The target is an HTH MerR-type domain-containing protein from Lactobacillales: MYKIQQFSKLTGLSIPTLRYYENLGILKPARSKNNYREFTDSDLNWMMFILRLKQTGMPLENICRYSFLREQGDQTIEERIKLLDEQERLLNKEFLKLQKQLEFLKEKKETYNDMLAKRDNRIN

The starting design is an 83-residue minibinder: GREELIRRLASLQAQRAQTLEDIVPAKALVAELEDKVNNASDDDADRYESMAFAAMAEHDRLTNLARQLKWAIDDTEEAIANS

Predicted structure:
């Protein structure tokens, strides 16, 4: 069990941000008898998964919808896959654009390496 | 046509540039309000938290808009290249 200060340290998220995610329904910690938030290892694993989704560039609105669907159980797996598919499609477009830029650089370097090989052979 | 796509691209680029400029003060406001929440008396804490949530929501809106504009720019550039 973690209190909010320790959970903030473990996740790297500020306490106001954790409360914001709680307000959005992404994070739902239990409350102690003294009304303090008590986070479990399951809450930590869930929050780390959400942070990984954010790293893909998934908008917070879609993360909230994913969270809502997951709470409804296995009947929503297909809808959750659709959210992941859309984000994957966008990432693939960016990946392909980066690949074209890398190929351009590779081709230019090959040209210069050929020029160096010819220069060095003429010296020998 | 191609001219309309070029005008659309310029418009999208201008919108994204403005959105990226707006993200800077929005992020700064979030940080300022987080600090006020952390330093607030009990009487003020709820009010500053509400303001912080509104600022966080606006920052999220702007970052999502910037991302959407980037995708629209990329699509428009591709359309111009194929025209």
């Amino acid at each position: 069990m973690y209190k909010i200060q320790q959970f903030s340290k473990l996740t790297g998220l500020s306490i106001p941000t954790l409360r914001y995610y709680e307000n959005l329904g992404i994070l739902k910690p239990a409350r102690s008898k003294n009304n303090y938030r008590e986070f479990t290892d399951s809450d930590l694993n869930w929050m780390m998964f959400i942070l990984r989704l954010k790293q893909t560039g998934m908008p917070l609105e879609n993360i909230c919808r994913y969270s809502f669907l997951r709470e409804q159980g296995d009947q929503t797996i297909e809808e959750r896959i659709k959210l992941l598919d859309e984000q994957e499609r966008l990432l693939n477009k960016e990946f392909l654009k980066l690949q074209k830029q890398l190929e351009f650089l590779k081709e230019k370097k090959e040209t210069y390496n050929d020029m160096l090989a010819k220069r060095d052979n003429r010296i020998n | 046509g191609r001219e309309e796509l070029i005008r659309r691209l310029a418009s999208l680029q201008a919108q994204r540039a403005q959105t990226l400029e707006d993200i800077v003060p929005a992020k700064a406001l979030v940080a300022e309000l987080e600090d006020k929440v952390n330093n607030a008396s009990d009487d003020d804490a709820d009010r500053y938290e509400s303001m912080a949530f509104a600022a966080m929501a606006e920052h999220d809106r702007l970052t999502n808009l910037a991302r959407q504009l980037k995708w629209a720019i990329d699509d428009t550039e591709e359309a111009i290249a194929n025209s």

At one end of the site lie target residues S14, P16, T17, R19, Y20 and N23, which meet the binder's first helix and the early part of its second. The second helix continues past target G57, P59 and L60 to a mostly charged patch around target L90, K93, E94 and K97.

All structures here are predictions, and every effect on binding is computed from the modelled interface rather than measured. Each trial makes substitutions in the template, the best design so far, and is compared with it. Substitutions always refer to the binder.

Trial 1, V37D/W71G, scores level with the starting design, which stays as the template. In the first helix, valine's nonpolar contact with target P16 gives way to a salt bridge between aspartate and target R19. In the second, glycine gives up the tryptophan's contact with target L90. A gain may offset a loss, or both changes may matter little.

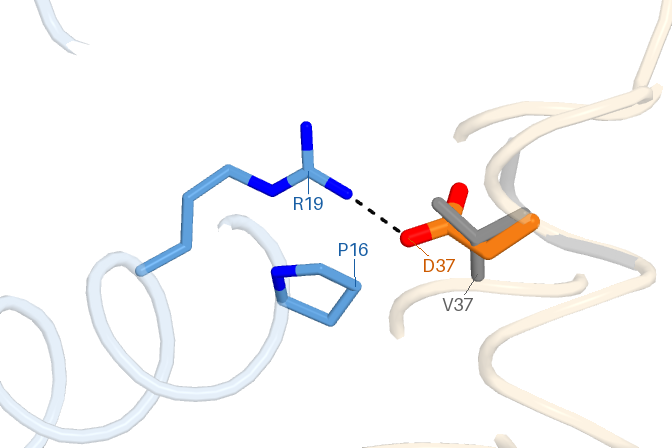
V37D beside target P16 and R19, with the old side chain in gray, the new one in orange and target residues in blue. The close-ups each come from a single predicted structure, whose polar contacts are dashed; some don't hold up in repeat predictions, and the text doesn't count them.

Trial 2, A45F/D74N, is favored by the calculation and becomes the template. Both positions are in the second helix. Alanine had no stable contact, whereas the larger phenylalanine lies against target R19. Asparagine replaces a salt bridge to target K97 with a hydrogen bond and close packing. An aromatic ring suits arginine's flat end group, but either substitution could account for the gain.

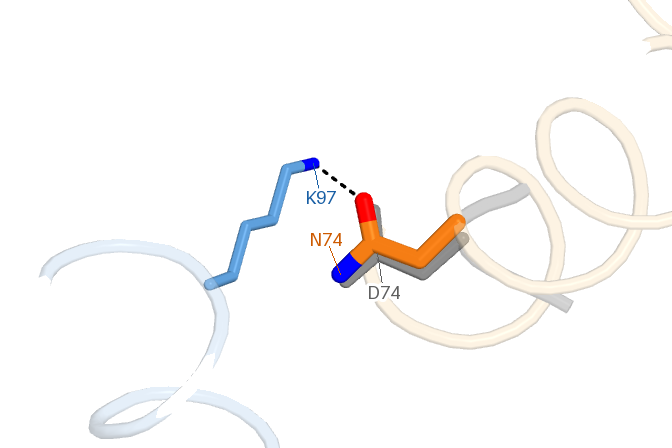
D74N beside target K97.

In trial 3, E34V/M56Y scores far below the template. Binder E34 had hydrogen-bonded to target S14 and T17 and touched P16, while binder M56 nestled among target P16, T17 and Y20. The variant cannot be placed reliably, so its contacts are unknown. Lost hydrogen bonds could be responsible, as could a rigid ring where a flexible methionine fitted.

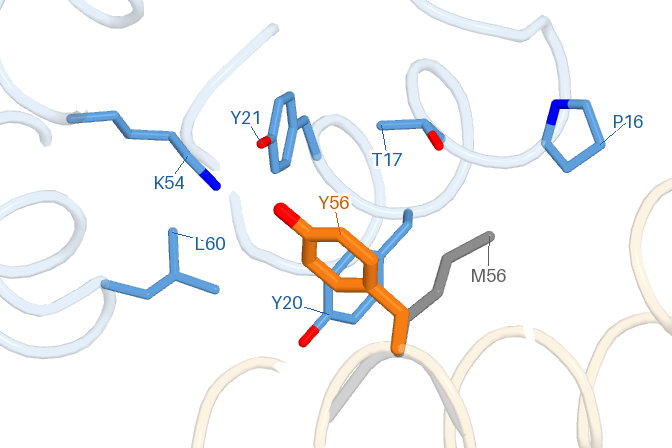
M56Y laid onto the template's pose, among target P16, T17, Y20, Y21, K54 and L60.

Trial 4, E34I/N74E, makes no appreciable difference in silico and is not kept. Isoleucine loses the glutamate's hydrogen bonds but rests against target S14 and P16. The new E74 forms a salt bridge with target K97, while binder E77 loses its own to that lysine. The hydrogen bonds at position 34 seem dispensable, which casts suspicion on M56Y in the previous trial.

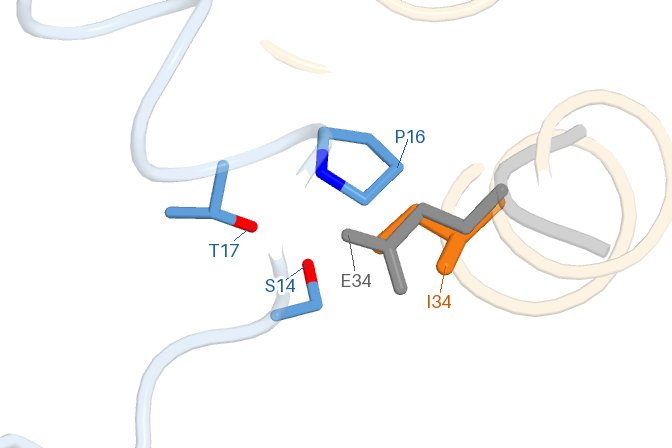
E34I with target S14, P16 and T17.

For trial 5, D60F/W71L, the predicted effect is strongly negative. Binder D60, midway along the second helix, had hydrogen-bonded to target Y20 and touched target L60, and binder W71 had leaned on target L90. No dependable complex emerges. Since glycine was tolerated at 71 in trial 1, the loss of the small, polar aspartate is the likelier cause.

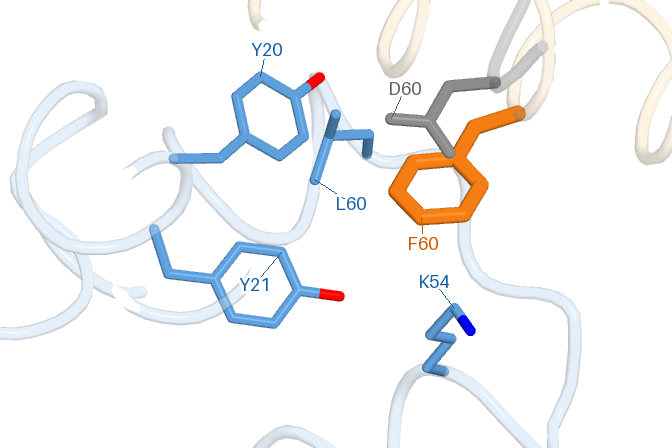
D60F among target Y20, Y21, K54 and L60.

Trial 6, D60M alone, is far less likely to bind, by the model. Again the binder has no reliable placement, and this time position 60 is enough to cause it. Methionine is flexible, but it cannot reproduce a carboxylate's hydrogen bond to target Y20 or offer a negative charge near target K54. This spot appears to need polar chemistry.

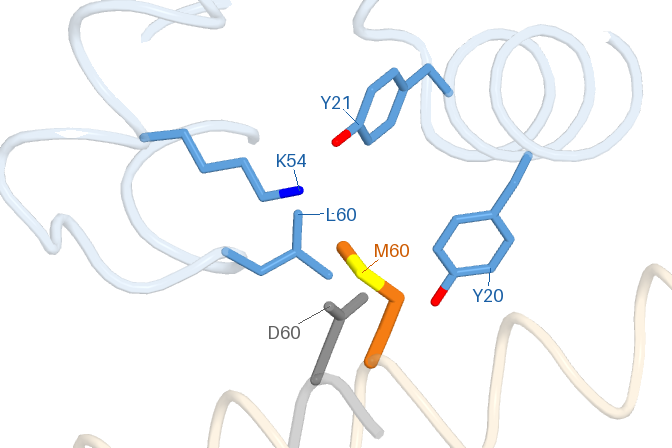
D60M among target Y20, Y21, K54 and L60.

Trial 7, E49D/N64V, underperforms by a wide margin in silico. Binder E49 had formed a salt bridge with target R19, and binder N64 had sat against target P59; the variant's arrangement is too uncertain to read. Aspartate keeps the charge but may lack the reach, while valine is nonpolar and less comfortable in a helix. Their effects cannot be separated here.

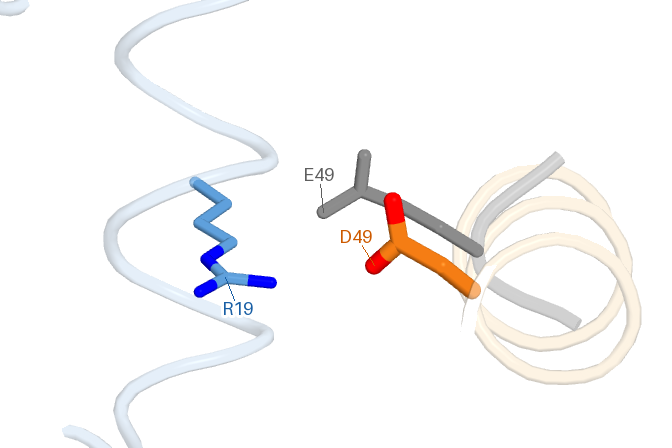
E49D beside target R19.

Trial 8, F45Y/N64D, scores above the template and replaces it. Tyrosine keeps the ring against target R19 and adds a hydrogen bond to it. Aspartate stays against target P59 and gains a hydrogen bond to the backbone of target L60, whose amide is a natural partner for a carboxylate. Each substitution adds a polar contact while preserving the packing, so either or both may help.

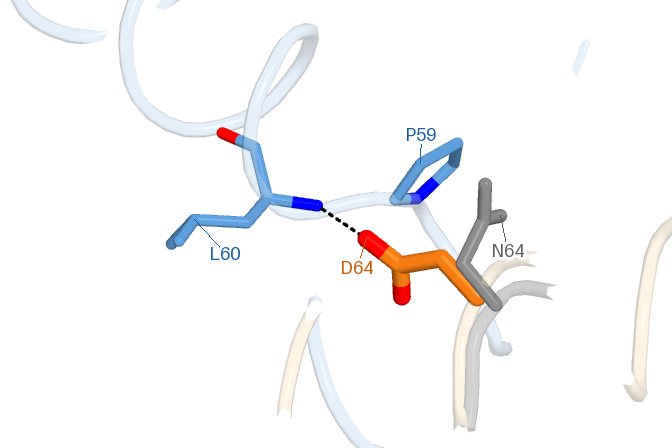
N64D with target P59 and L60.

In trial 9, N38F is disfavored by the calculation. The asparagine, in the first helix, only grazed target P16, and phenylalanine finds no lasting partner. The contacts do little to explain the drop, though an exposed hydrophobic ring may be a liability.

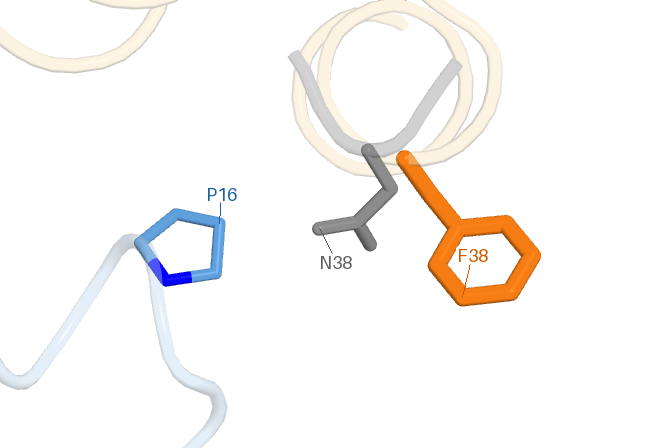
N38F near target P16.

Trial 10, Y45F/K70M, comes out about even, leaving the template unchanged. Phenylalanine drops the hydrogen bond to target R19 but still lies against it. Late in the second helix, methionine exchanges the lysine's salt bridge to target E94 for simple packing. Neither polar contact looks essential, which hints that N64D mattered more in trial 8.

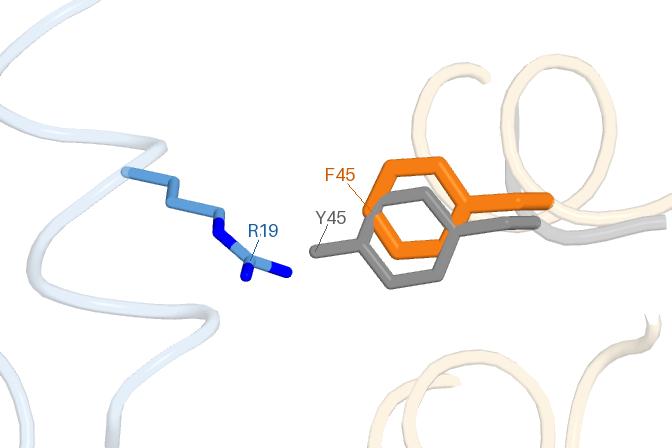
Y45F beside target R19.

Trial 11, F53Y/D60W, is heavily disfavored by the calculation. Binder F53 had spanned target R19, Y20 and N23, close to where binder D60 bonded to target Y20. The model finds no trustworthy arrangement for the variant. Given trial 6, putting a bulky tryptophan in place of the aspartate could explain the whole loss, so the effect of F53Y remains unknown.

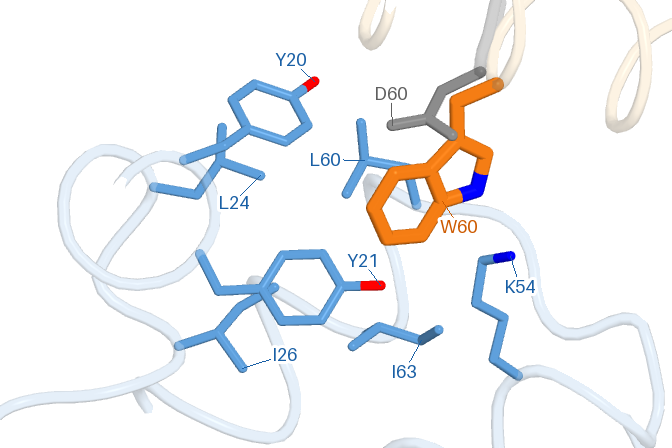
D60W among target residues including Y20, Y21, K54 and L60.

With trial 12, K70Q, the predicted effect is neutral, and the template stands. Glutamine loses the salt bridge to target E94 and merely brushes target K97. Elsewhere, binder Y45 no longer packs against target R19. As in trial 10, the positive charge at 70 seems to contribute little.

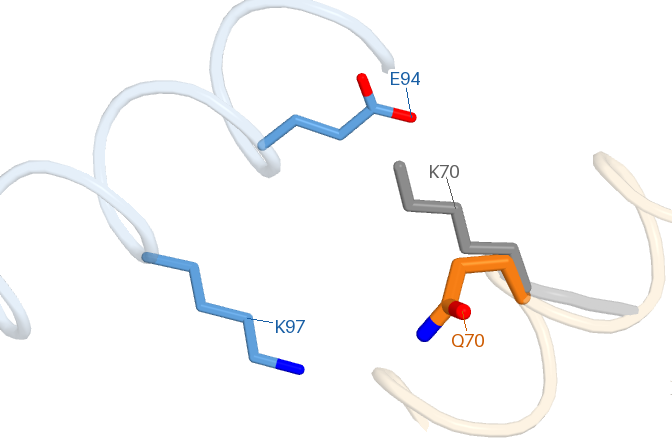
K70Q with target E94 and K97.

Trial 13, R67A/K70S, scores far below the template. Binder R67, in the second helix, had rested on G57 in a target loop, and binder K70 had paired with target E94. Neither short replacement holds a contact. The earlier tolerance at 70 points toward R67A, although serine itself or the combined loss of contact could be the cause.

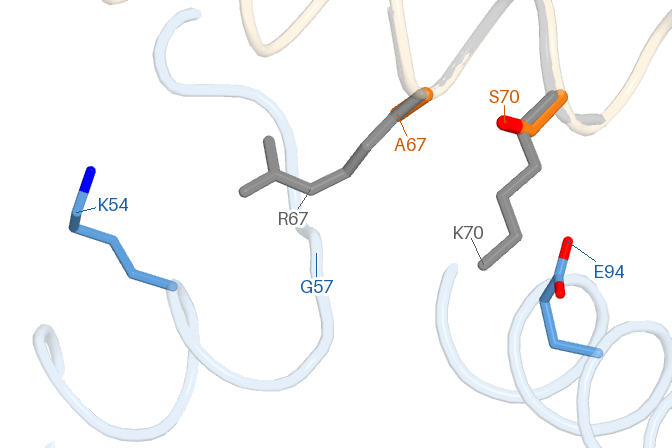
R67A/K70S with target K54, G57 and E94.

Trial 14, R67N, outperforms the template in silico and is carried forward. Asparagine makes only glancing contact with target G57, less than arginine did, so the contacts do not explain the gain. Removing a positive charge near target K54 might help, but alanine also removed it in trial 13, so charge alone cannot account for both results.

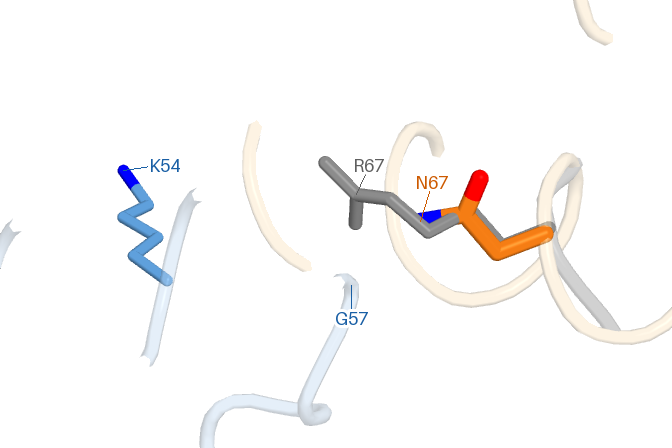
R67N near target K54 and G57.

In trial 15, D64T is less likely to bind, by the model. Threonine still touches target P59 but loses the hydrogen bond to the backbone of target L60. Binder N74 gains packing against target K97, evidently too little to compensate. This supports the inference that the aspartate's backbone hydrogen bond is valuable.

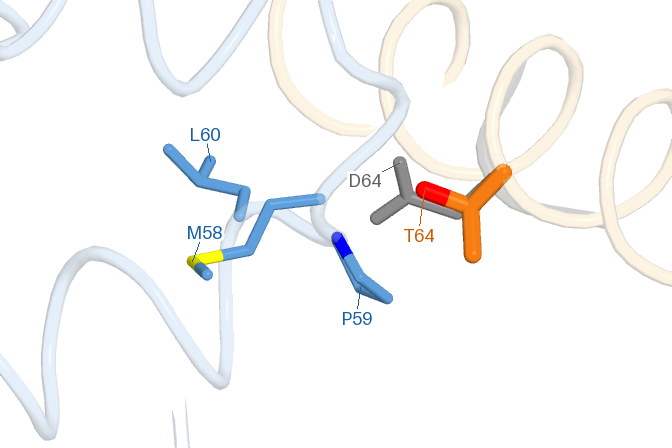
D64T with target M58, P59 and L60.

Trial 16, M56W, has a large negative predicted effect. Methionine had fitted among target P16, T17 and Y20, and with tryptophan the model cannot settle on a complex. Together with trial 3, this suggests a space that accepts a slim, flexible chain and has little room for a large ring.

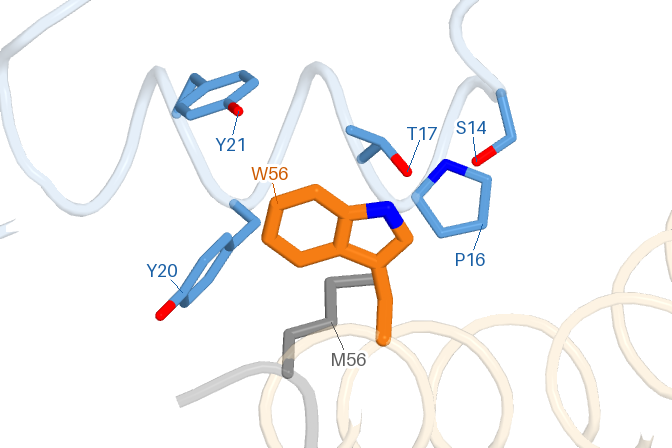
M56W among target S14, P16, T17, Y20 and Y21.

The best design overall comes from trial 14. It carries A45Y/N64D/R67N/D74N, scores far above the start and has a confidently predicted interface. Its sequence is: GREELIRRLASLQAQRAQTLEDIVPAKALVAELEDKVNNASDDDYDRYESMAFAAMAEHDRLTDLANQLKWAINDTEEAIANS

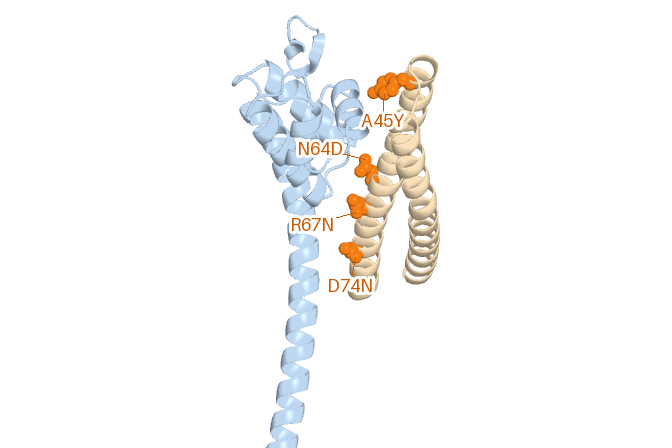
The final complex, with the target in pale blue, the binder in pale orange and side chains that differ from the start as orange spheres.

Against this target, the predictions favor a binder anchored by the middle of its second helix. They prefer methionine at 56 against target P16, T17 and Y20, and aspartate at 60, which in the final model hydrogen-bonds to target Y20 and forms a salt bridge with target K54. Another aspartate at 64 reaches the backbone of target L60, and asparagine is preferred to arginine at 67. Around target R19, the best designs have an aromatic ring at 45, glutamate at 49 and phenylalanine at 53, though none of these was tested alone.

The ends of the interface look more forgiving, with binder positions 34, 37, 70 and 71 each accepting a different side chain in at least one variant. At the charged end, the best design meets target K93 with D75 and target K97 with N74 and E77. The calculations argue against large aromatics at 56, hydrophobic residues at 60, threonine at 64 and phenylalanine at 38, as well as the pairs E49D/N64V and R67A/K70S.